# An antibody Fv against a charged surface of a desulfoferrodoxin domain

The surface this antibody covers is made mostly of loops, with a short helix and a little strand. It belongs to the desulfoferrodoxin ferrous iron-binding domain-containing protein of Methanosphaera. All structures and binding changes described here are computed predictions, unconfirmed by measurement.

Target sequence: MVDFDFTNIIQCKNSGNVMELIYPGPTVDVNHVNIVEAKTEGEGEAKHLPVITRVDDGYTVKVGDIEHPMDEDHYIAVIEIIADGQVHKQYLKPGDKPEATFKIPEAENITAREFCTKHGLWQV

Starting Fv: VH: QVQLVQSGAEVKKPGASVKVSCKAFGYTFSFYAIHWVRQAPGQGLEWVGWILFYKGRTNYAQKFQGRVTMTRDTSISTAYMELSRLRSDDTAVYYCARIDYARYYFDIWGQGTMVTVSS VL: DIQMTQSPSSVSASVGDRVTIACRASESIDDFLNWYQQRPGKAPQLLIYDANKLQSGVPSRFSGSGSGTDFTLTINSLQPEDFATYYCQQSFSVPVTFGGGTKLEIK

The predicted pose of the binder on its target:
Amino acid sequence: MVDFDFTNIIQCKNSGNVMELIYPGPTVDVNHVNIVEAKTEGEGEAKHLPVITRVDDGYTVKVGDIEHPMDEDHYIAVIEIIADGQVHKQYLKPGDKPEATFKIPEAENITAREFCTKHGLWQV
Amino acid sequence: QVQLVQSGAEVKKPGASVKVSCKAFGYTFSFYAIHWVRQAPGQGLEWVGWILFYKGRTNYAQKFQGRVTMTRDTSISTAYMELSRLRSDDTAVYYCARIDYARYYFDIWGQGTMVTVSS
Amino acid sequence: DIQMTQSPSSVSASVGDRVTIACRASESIDDFLNWYQQRPGKAPQLLIYDANKLQSGVPSRFSGSGSGTDFTLTINSLQPEDFATYYCQQSFSVPVTFGGGTKLEIK
């Protein structure tokens, strides 16, 4: 049995819907969902790995080091930053710049992740 | 004009090494990975591995792990594949091809480099 | 590794015919399936990407369909220049794998 956490991203096996797990029940039914594993490297890393930059009173996250396309059928749907037990999200639409700025205190441990509609979940 | 131009045919003996070059023209080469794919005479296509041009990071098919080295020289827009300890069953045409980091298909291929391994 | 199985291995057809080539993946690859045409002595050329999207410059008589494990390349109104070998290729995971090819011979 895989340990579930409130930051897990899960995907319905039948519909393909991608969802965030808020609270795992007593038994999580892995027959109906997959835990989406975030990629931290691979062929697409140049355009998919988030790049975190400290700014005045927060962080800016770009996707990626080389800008990812934001087309109707292929775009970055969400950028998240996870710090100090909080998840901060910016939903994006086709045509948006693939970046987000989050006004949060400086954090010792920070994770950024993004979901590409075509190529899935990536994090640094 | 967007193209990949490969080095010329090579004839090698078993146990030797070969280094094939693939020079990019007409595009920003740091925006693409280079894959190497080979084709033995009368056979299908077999993936050898890739190199990320912007970082030089590589991934090799298990079959070639320990015998293949892929490098690139950013100053001359060129990728290289070196295959060592050659055997007769390494005789093939070796292609380079590019993939966009966000679009996973081979849209441009080099012309191929015939490598013949015979005693 | 994801195995790609093409059928038939060869097909003989006349100019103007409709030809269908099948490709089956050993596990689901969603729509991460590309098709290539290879003429004798030439490098492969991209025809269809992401299962059903036509590459720029490719005649509209070519089309692709399918998702998951079963995919089809269709050539409507076969032309003499379509004499070639056709390969499917999955882009879902490493190692990249190709189908065994389908040789199209014009009768």

Binder residues are marked HC (heavy chain) or LC (light chain) and numbered sequentially along each chain, without an antibody numbering scheme.

One stretch of the target presents acidic E41, E43 and E45, followed by basic K47. A second offers nonpolar I66 and P69 along with D71 and D73, and a third contributes K118 and H119. Each mutant is made from the running best, initially the starting Fv, and compared with it.

## The heavy chain across the acidic stretch

Following R to N at HC position 57, the binder is predicted to bind far more weakly. The CDR2 arginine rests against target E41 and forms salt bridges with both E41 and E45. The mutant yields no reliable bound structure, but a short, neutral asparagine presumably cannot replace those charge pairs. Arginine stays.

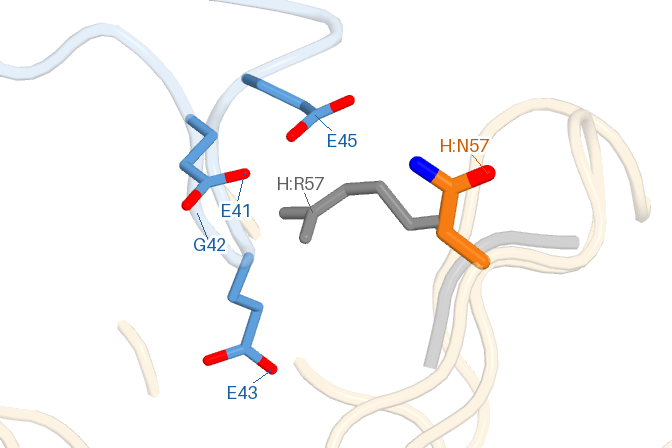
R to N at HC position 57, overlaid on the earlier pose, with the old side chain gray, the new one orange and target E41, G42, E43 and E45 blue. The close-ups each come from a single predicted structure, whose polar contacts are dashed; only those that persist from model to model count as bonds in the text.

F to L at HC position 31, together with I to Y at HC position 99, is a probable large impairment in computed binding. The phenylalanine lies against target I66, while the isoleucine only grazes target E43. Tyrosine may crowd the base of HC CDR3, but the mutant cannot be placed with confidence and neither substitution can be blamed alone. Both are dropped.

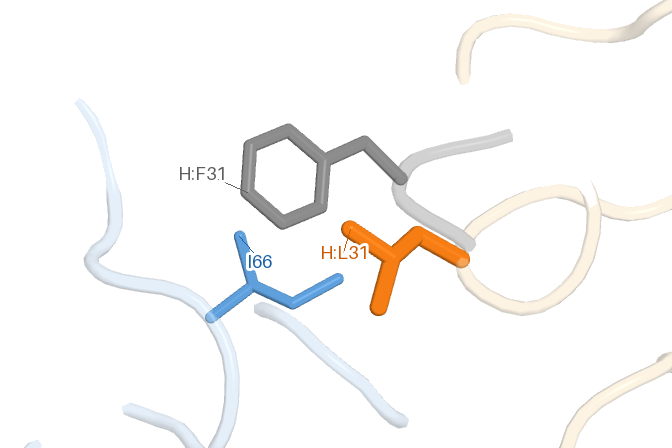
F to L at HC position 31, beside target I66.

The predicted outcome of Y to G at HC position 104 is a greatly destabilized complex. The tyrosine covers target G44 and H119, and without it the model finds no convincing fit. Glycine removes the ring and loosens the backbone, either of which could account for the loss. Tyrosine is retained.

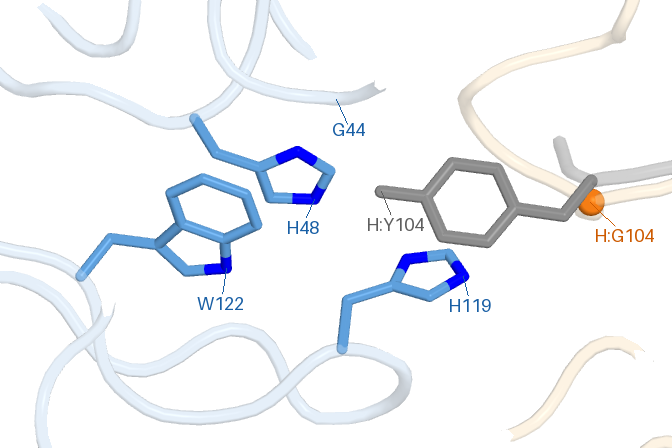
Y to G at HC position 104, overlaid on the earlier pose, with target G44, H48, H119 and W122.

With D to L at HC position 100, modelled target engagement falls far below that of the running best. The aspartate forms a salt bridge with target K47. How the mutant would sit is uncertain, but leucine has no charge to offer the lysine, a likely cost where a partner screens that group from water. Aspartate remains.

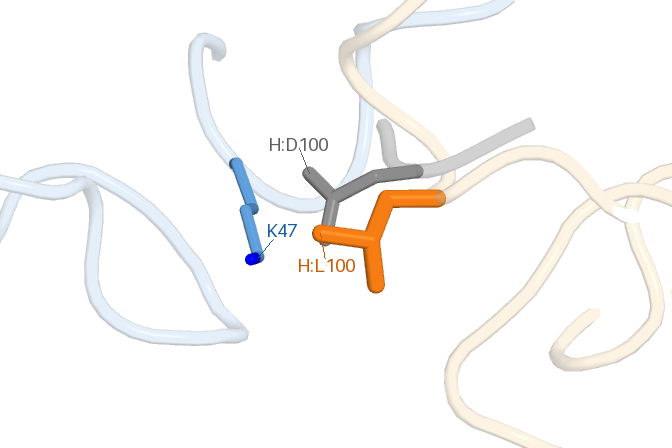
D to L at HC position 100, overlaid on the earlier pose, with target K47.

## The light chain at target K118 and H119

Following F to Y at LC position 32, binding is expected to be much weaker. The phenylalanine lies against target K118 and H119. Tyrosine adds only a hydroxyl, which might lack room or a hydrogen-bond partner, though no dependable model of the mutant complex shows this. Phenylalanine stays.

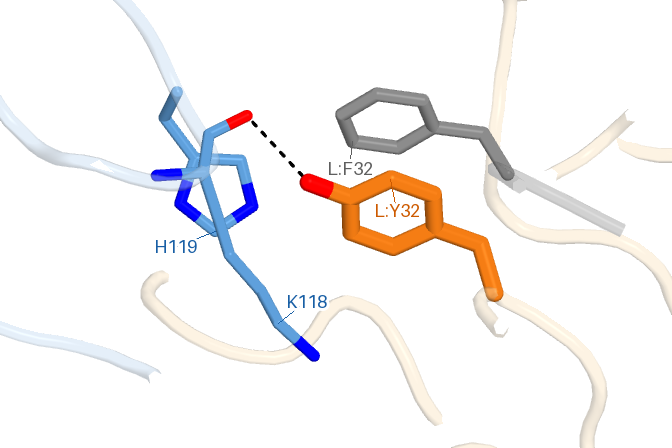
F to Y at LC position 32, beside target K118 and H119.

D to Q at LC position 31 is predicted to impair binding severely. The aspartate, like LC D50, forms a salt bridge with target K118. Glutamine is polar but neutral, and its placement is unresolved. The result suggests that polarity alone cannot stand in for this short acidic side chain, which is kept.

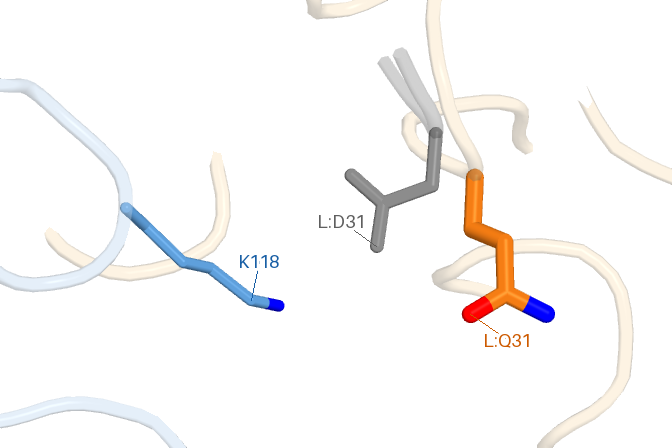
D to Q at LC position 31, beside target K118.

## The heavy chain around target I66, P69 and G44

The computed outcome of A to Y at HC position 102 is a far less stable complex. The alanine's methyl group nestles against target K47 and P69. No trustworthy bound arrangement emerges with tyrosine, plausibly because its ring is too large for the space. Alanine is retained.

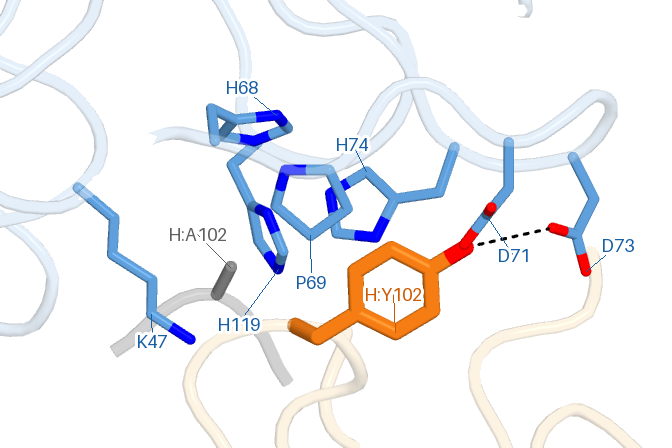
A to Y at HC position 102, among target K47, H68, P69, H74 and H119.

With F to N at HC position 31, predicted target engagement improves on the running best. Phenylalanine presses against target I66, whereas asparagine only brushes it, so the contacts do not explain the gain. A smaller, polar residue may simply suit this part of HC CDR1. The mutant becomes the running best, carrying HC N31 forward.

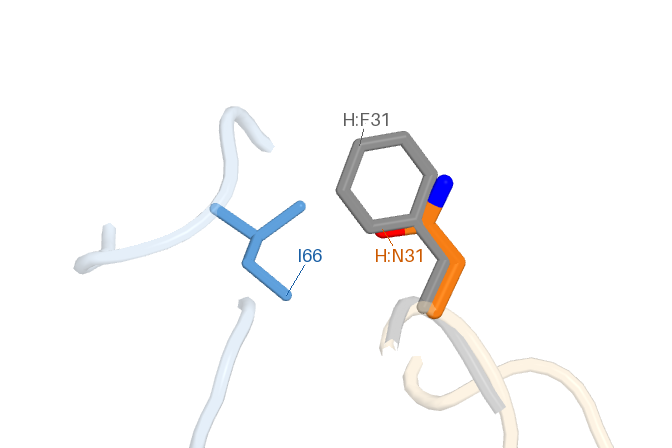
F to N at HC position 31, beside target I66.

Following A to G at HC position 102, the binder is predicted to hold the target far more weakly. Glycine lacks the methyl that meets target K47 and P69, adds flexibility, and leaves the binding geometry undefined. Taken with the tyrosine result, this suggests a site that needs a side chain, but only a small one. Alanine stays.

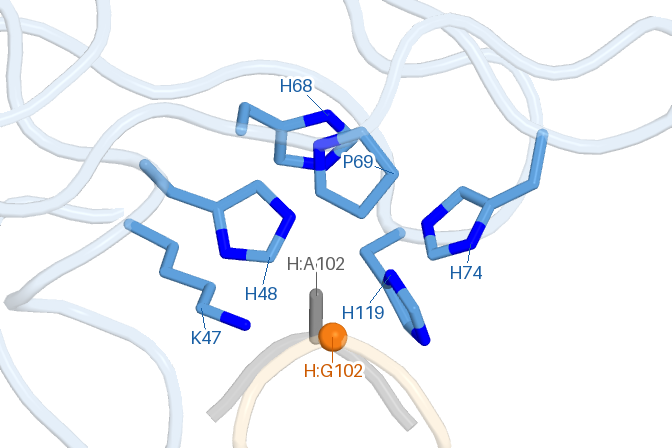
A to G at HC position 102, among target K47, H48, H68, P69, H74 and H119.

W to H at HC position 50, combined with Y to H at HC position 104, is a probable large impairment in modelled binding. The tryptophan lies over target G42 and E43, and the tyrosine over E43, G44 and H119. Glycines expose backbone that broad rings can cover, and the smaller histidines may cover it poorly. The mutant has no reliable placement, the two effects cannot be separated, and neither substitution is kept.

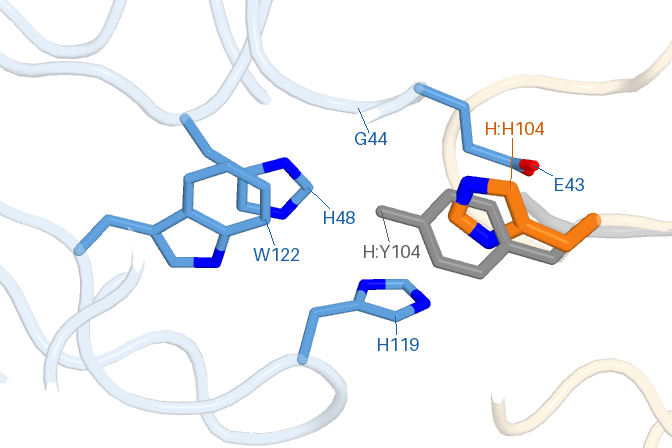
Y to H at HC position 104, overlaid on the earlier pose, with target E43, G44, H48, H119 and W122.

The expected outcome of Y to F at HC position 101 is a sharply destabilized complex. The tyrosine spans target G44, A46, K47 and I66. Phenylalanine keeps the ring, yet gives no credible bound model. The hydroxyl appears to matter, although the contacts show no hydrogen bond to the target that would explain why. Tyrosine remains.

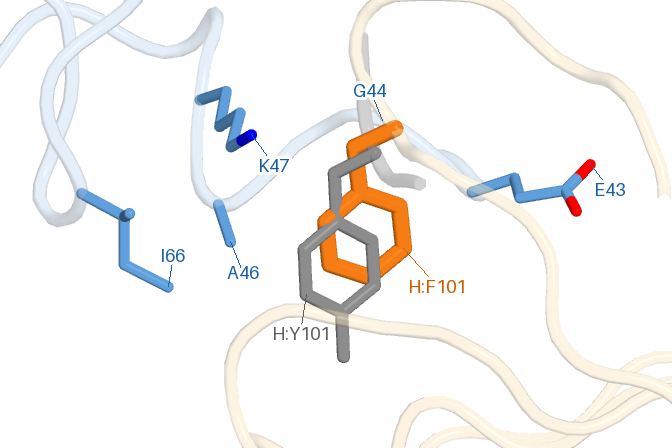
Y to F at HC position 101, with target E43, G44, A46, K47 and I66.

## Target E43 and the periphery of the site

With I to T at HC position 99, computed target engagement rises above that of the running best. Isoleucine scarcely reaches target E43, while threonine forms a hydrogen bond with it. Threonine likely helps by keeping a branched shape while offering the carboxylate a hydroxyl. Elsewhere, HC R57 gains packing against target E45, and HC A102 loses its contact with target K47. HC T99 joins the running best.

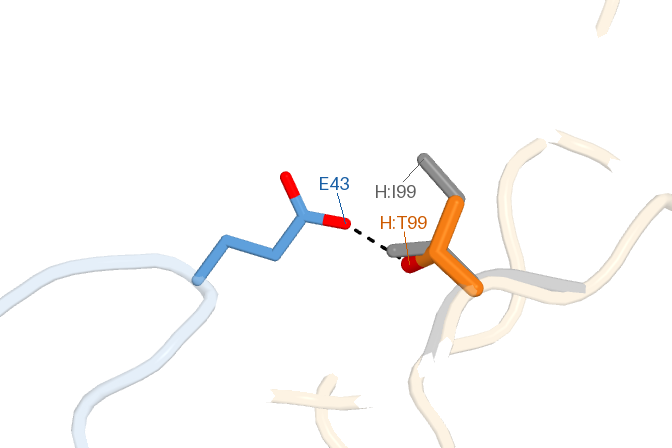
I to T at HC position 99, beside target E43.

Following T to G at HC position 28, the binder is predicted to bind about as strongly as before. Neither residue makes a lasting contact with the target, consistent with a position outside the working interface. The running best keeps its threonine.

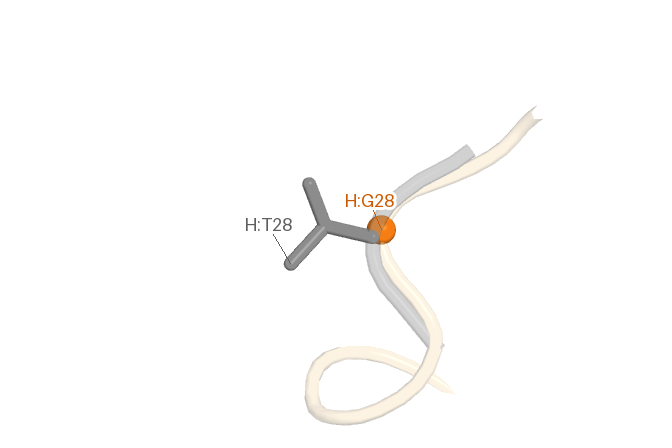
T to G at HC position 28, with no target residue near enough to be drawn.

V to E at LC position 94, together with V to K at LC position 96, is a probable improvement in computed binding. Neither CDR3 valine touches the target steadily. The new lysine forms a salt bridge with target E43, while the new glutamate places a like charge near that same residue. HC H35 and HC T99 lose their hydrogen bonds to target E43, and HC A102 regains contact with target K47. The salt bridge plausibly outweighs the repulsion and the lost bonds, but neither substitution is tested alone. Both enter the running best.

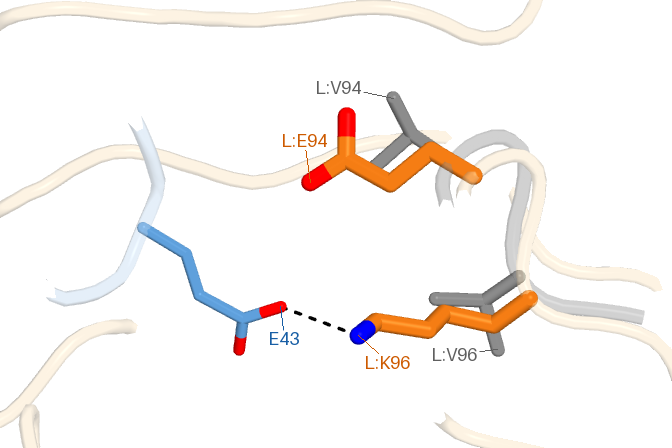
V to E at LC position 94 and V to K at LC position 96, beside target E43.

## HC CDR3 between target K47 and D71

The predicted outcome of R to V at HC position 103 is a less stable complex. Arginine leans on target P69 and forms a salt bridge with D71, whereas valine does neither and merely skims target H119. HC H35 recovers its hydrogen bond to target E43, apparently too little to offset the lost reach and charge. Arginine stays.

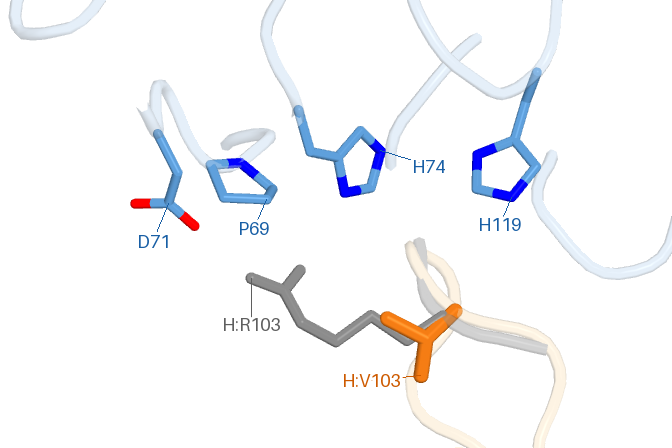
R to V at HC position 103, with target P69, D71, H74 and H119.

With T to N at HC position 99 and A to I at HC position 102, modelled engagement drops far below that of the running best. Asparagine, like the threonine it replaces, hardly meets target E43. Isoleucine keeps alanine's contacts with target K47 and P69, adds H48, H68 and H74, and makes a backbone hydrogen bond to H119.

Its neighbours fare less well. HC D100 trades its salt bridge with target K47 for a backbone hydrogen bond, HC Y101 loses target G44, and HC R103 loses target P69. The added bulk may displace the loop, so that one residue gains contacts at the others' expense, although the asparagine could also contribute. Both substitutions are dropped.

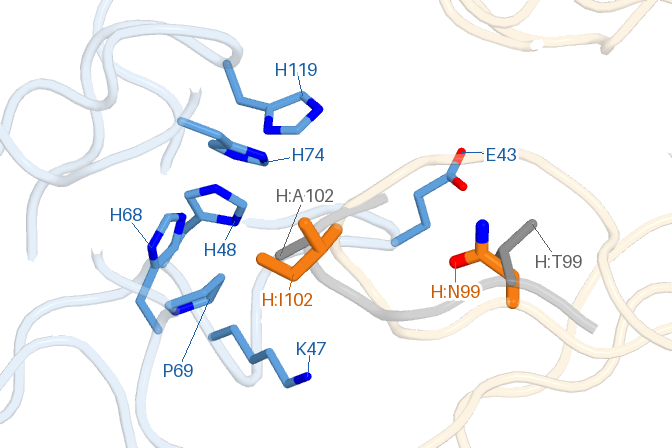
A to I at HC position 102 and T to N at HC position 99, with target E43, K47, H48, H68, P69, H74 and H119.

Following Y to K at HC position 101, predicted binding is far weaker. The tyrosine's fit against target G44, A46, K47 and I66 gives way to no well-defined complex. Lysine could be repelled by target K47, but since phenylalanine also fares badly, the broader inference is that the site needs ring and hydroxyl together. Tyrosine is retained.

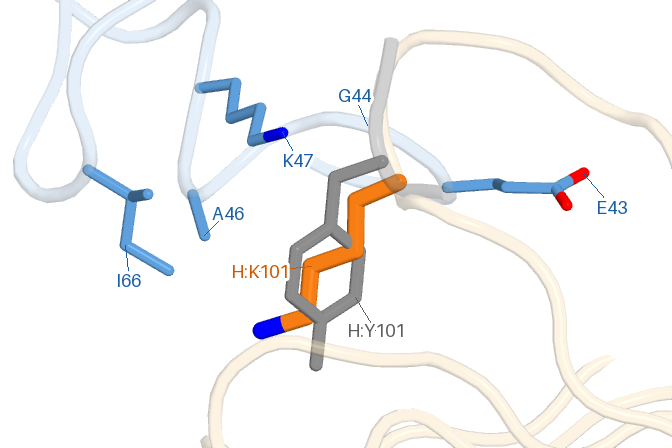
Y to K at HC position 101, with target E43, G44, A46, K47 and I66.

## The interface as a whole

The best design overall carries F to N at HC position 31, I to T at HC position 99, V to E at LC position 94 and V to K at LC position 96. It is predicted to bind far better than the starting Fv, and its interface is modelled with confidence.

Final Fv: VH: QVQLVQSGAEVKKPGASVKVSCKAFGYTFSNYAIHWVRQAPGQGLEWVGWILFYKGRTNYAQKFQGRVTMTRDTSISTAYMELSRLRSDDTAVYYCARTDYARYYFDIWGQGTMVTVSS VL: DIQMTQSPSSVSASVGDRVTIACRASESIDDFLNWYQQRPGKAPQLLIYDANKLQSGVPSRFSGSGSGTDFTLTINSLQPEDFATYYCQQSFSEPKTFGGGTKLEIK

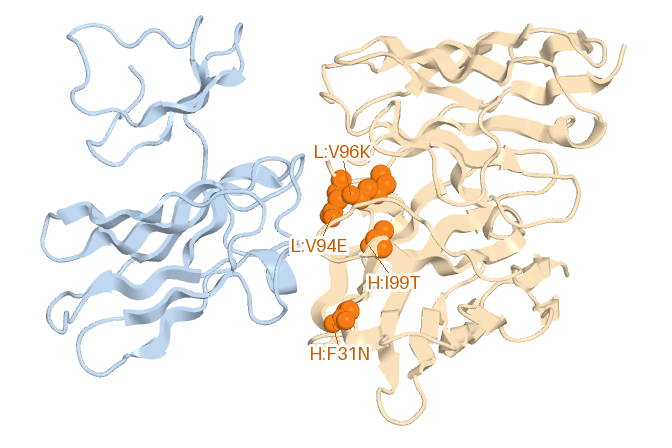
The whole final complex, with the target pale blue, the binder pale orange and the side chains that differ from the start as orange spheres.

The predictions favor a binder that answers this target's charges locally. Basic side chains suit the acidic sites, with HC R57 at target E41 and E45, HC R103 at target D71, and LC K96, tested only alongside LC E94, at target E43. Acidic side chains suit the lysines, with HC D100 at target K47 and LC D31 at target K118. The modelled pairs of LC D50 with target K118 and LC K53 with target D73 follow the same pattern, though neither is varied.

Between the charges, the predictions favor particular aromatic rings: tyrosine at HC positions 101 and 104, phenylalanine at LC position 32 and, on less direct evidence, tryptophan at HC position 50. They also prefer a small alanine at HC position 102, and polar asparagine and threonine at HC positions 31 and 99. They argue against neutralizing the salt bridges, enlarging or removing the methyl of HC A102, and treating phenylalanine and tyrosine as interchangeable.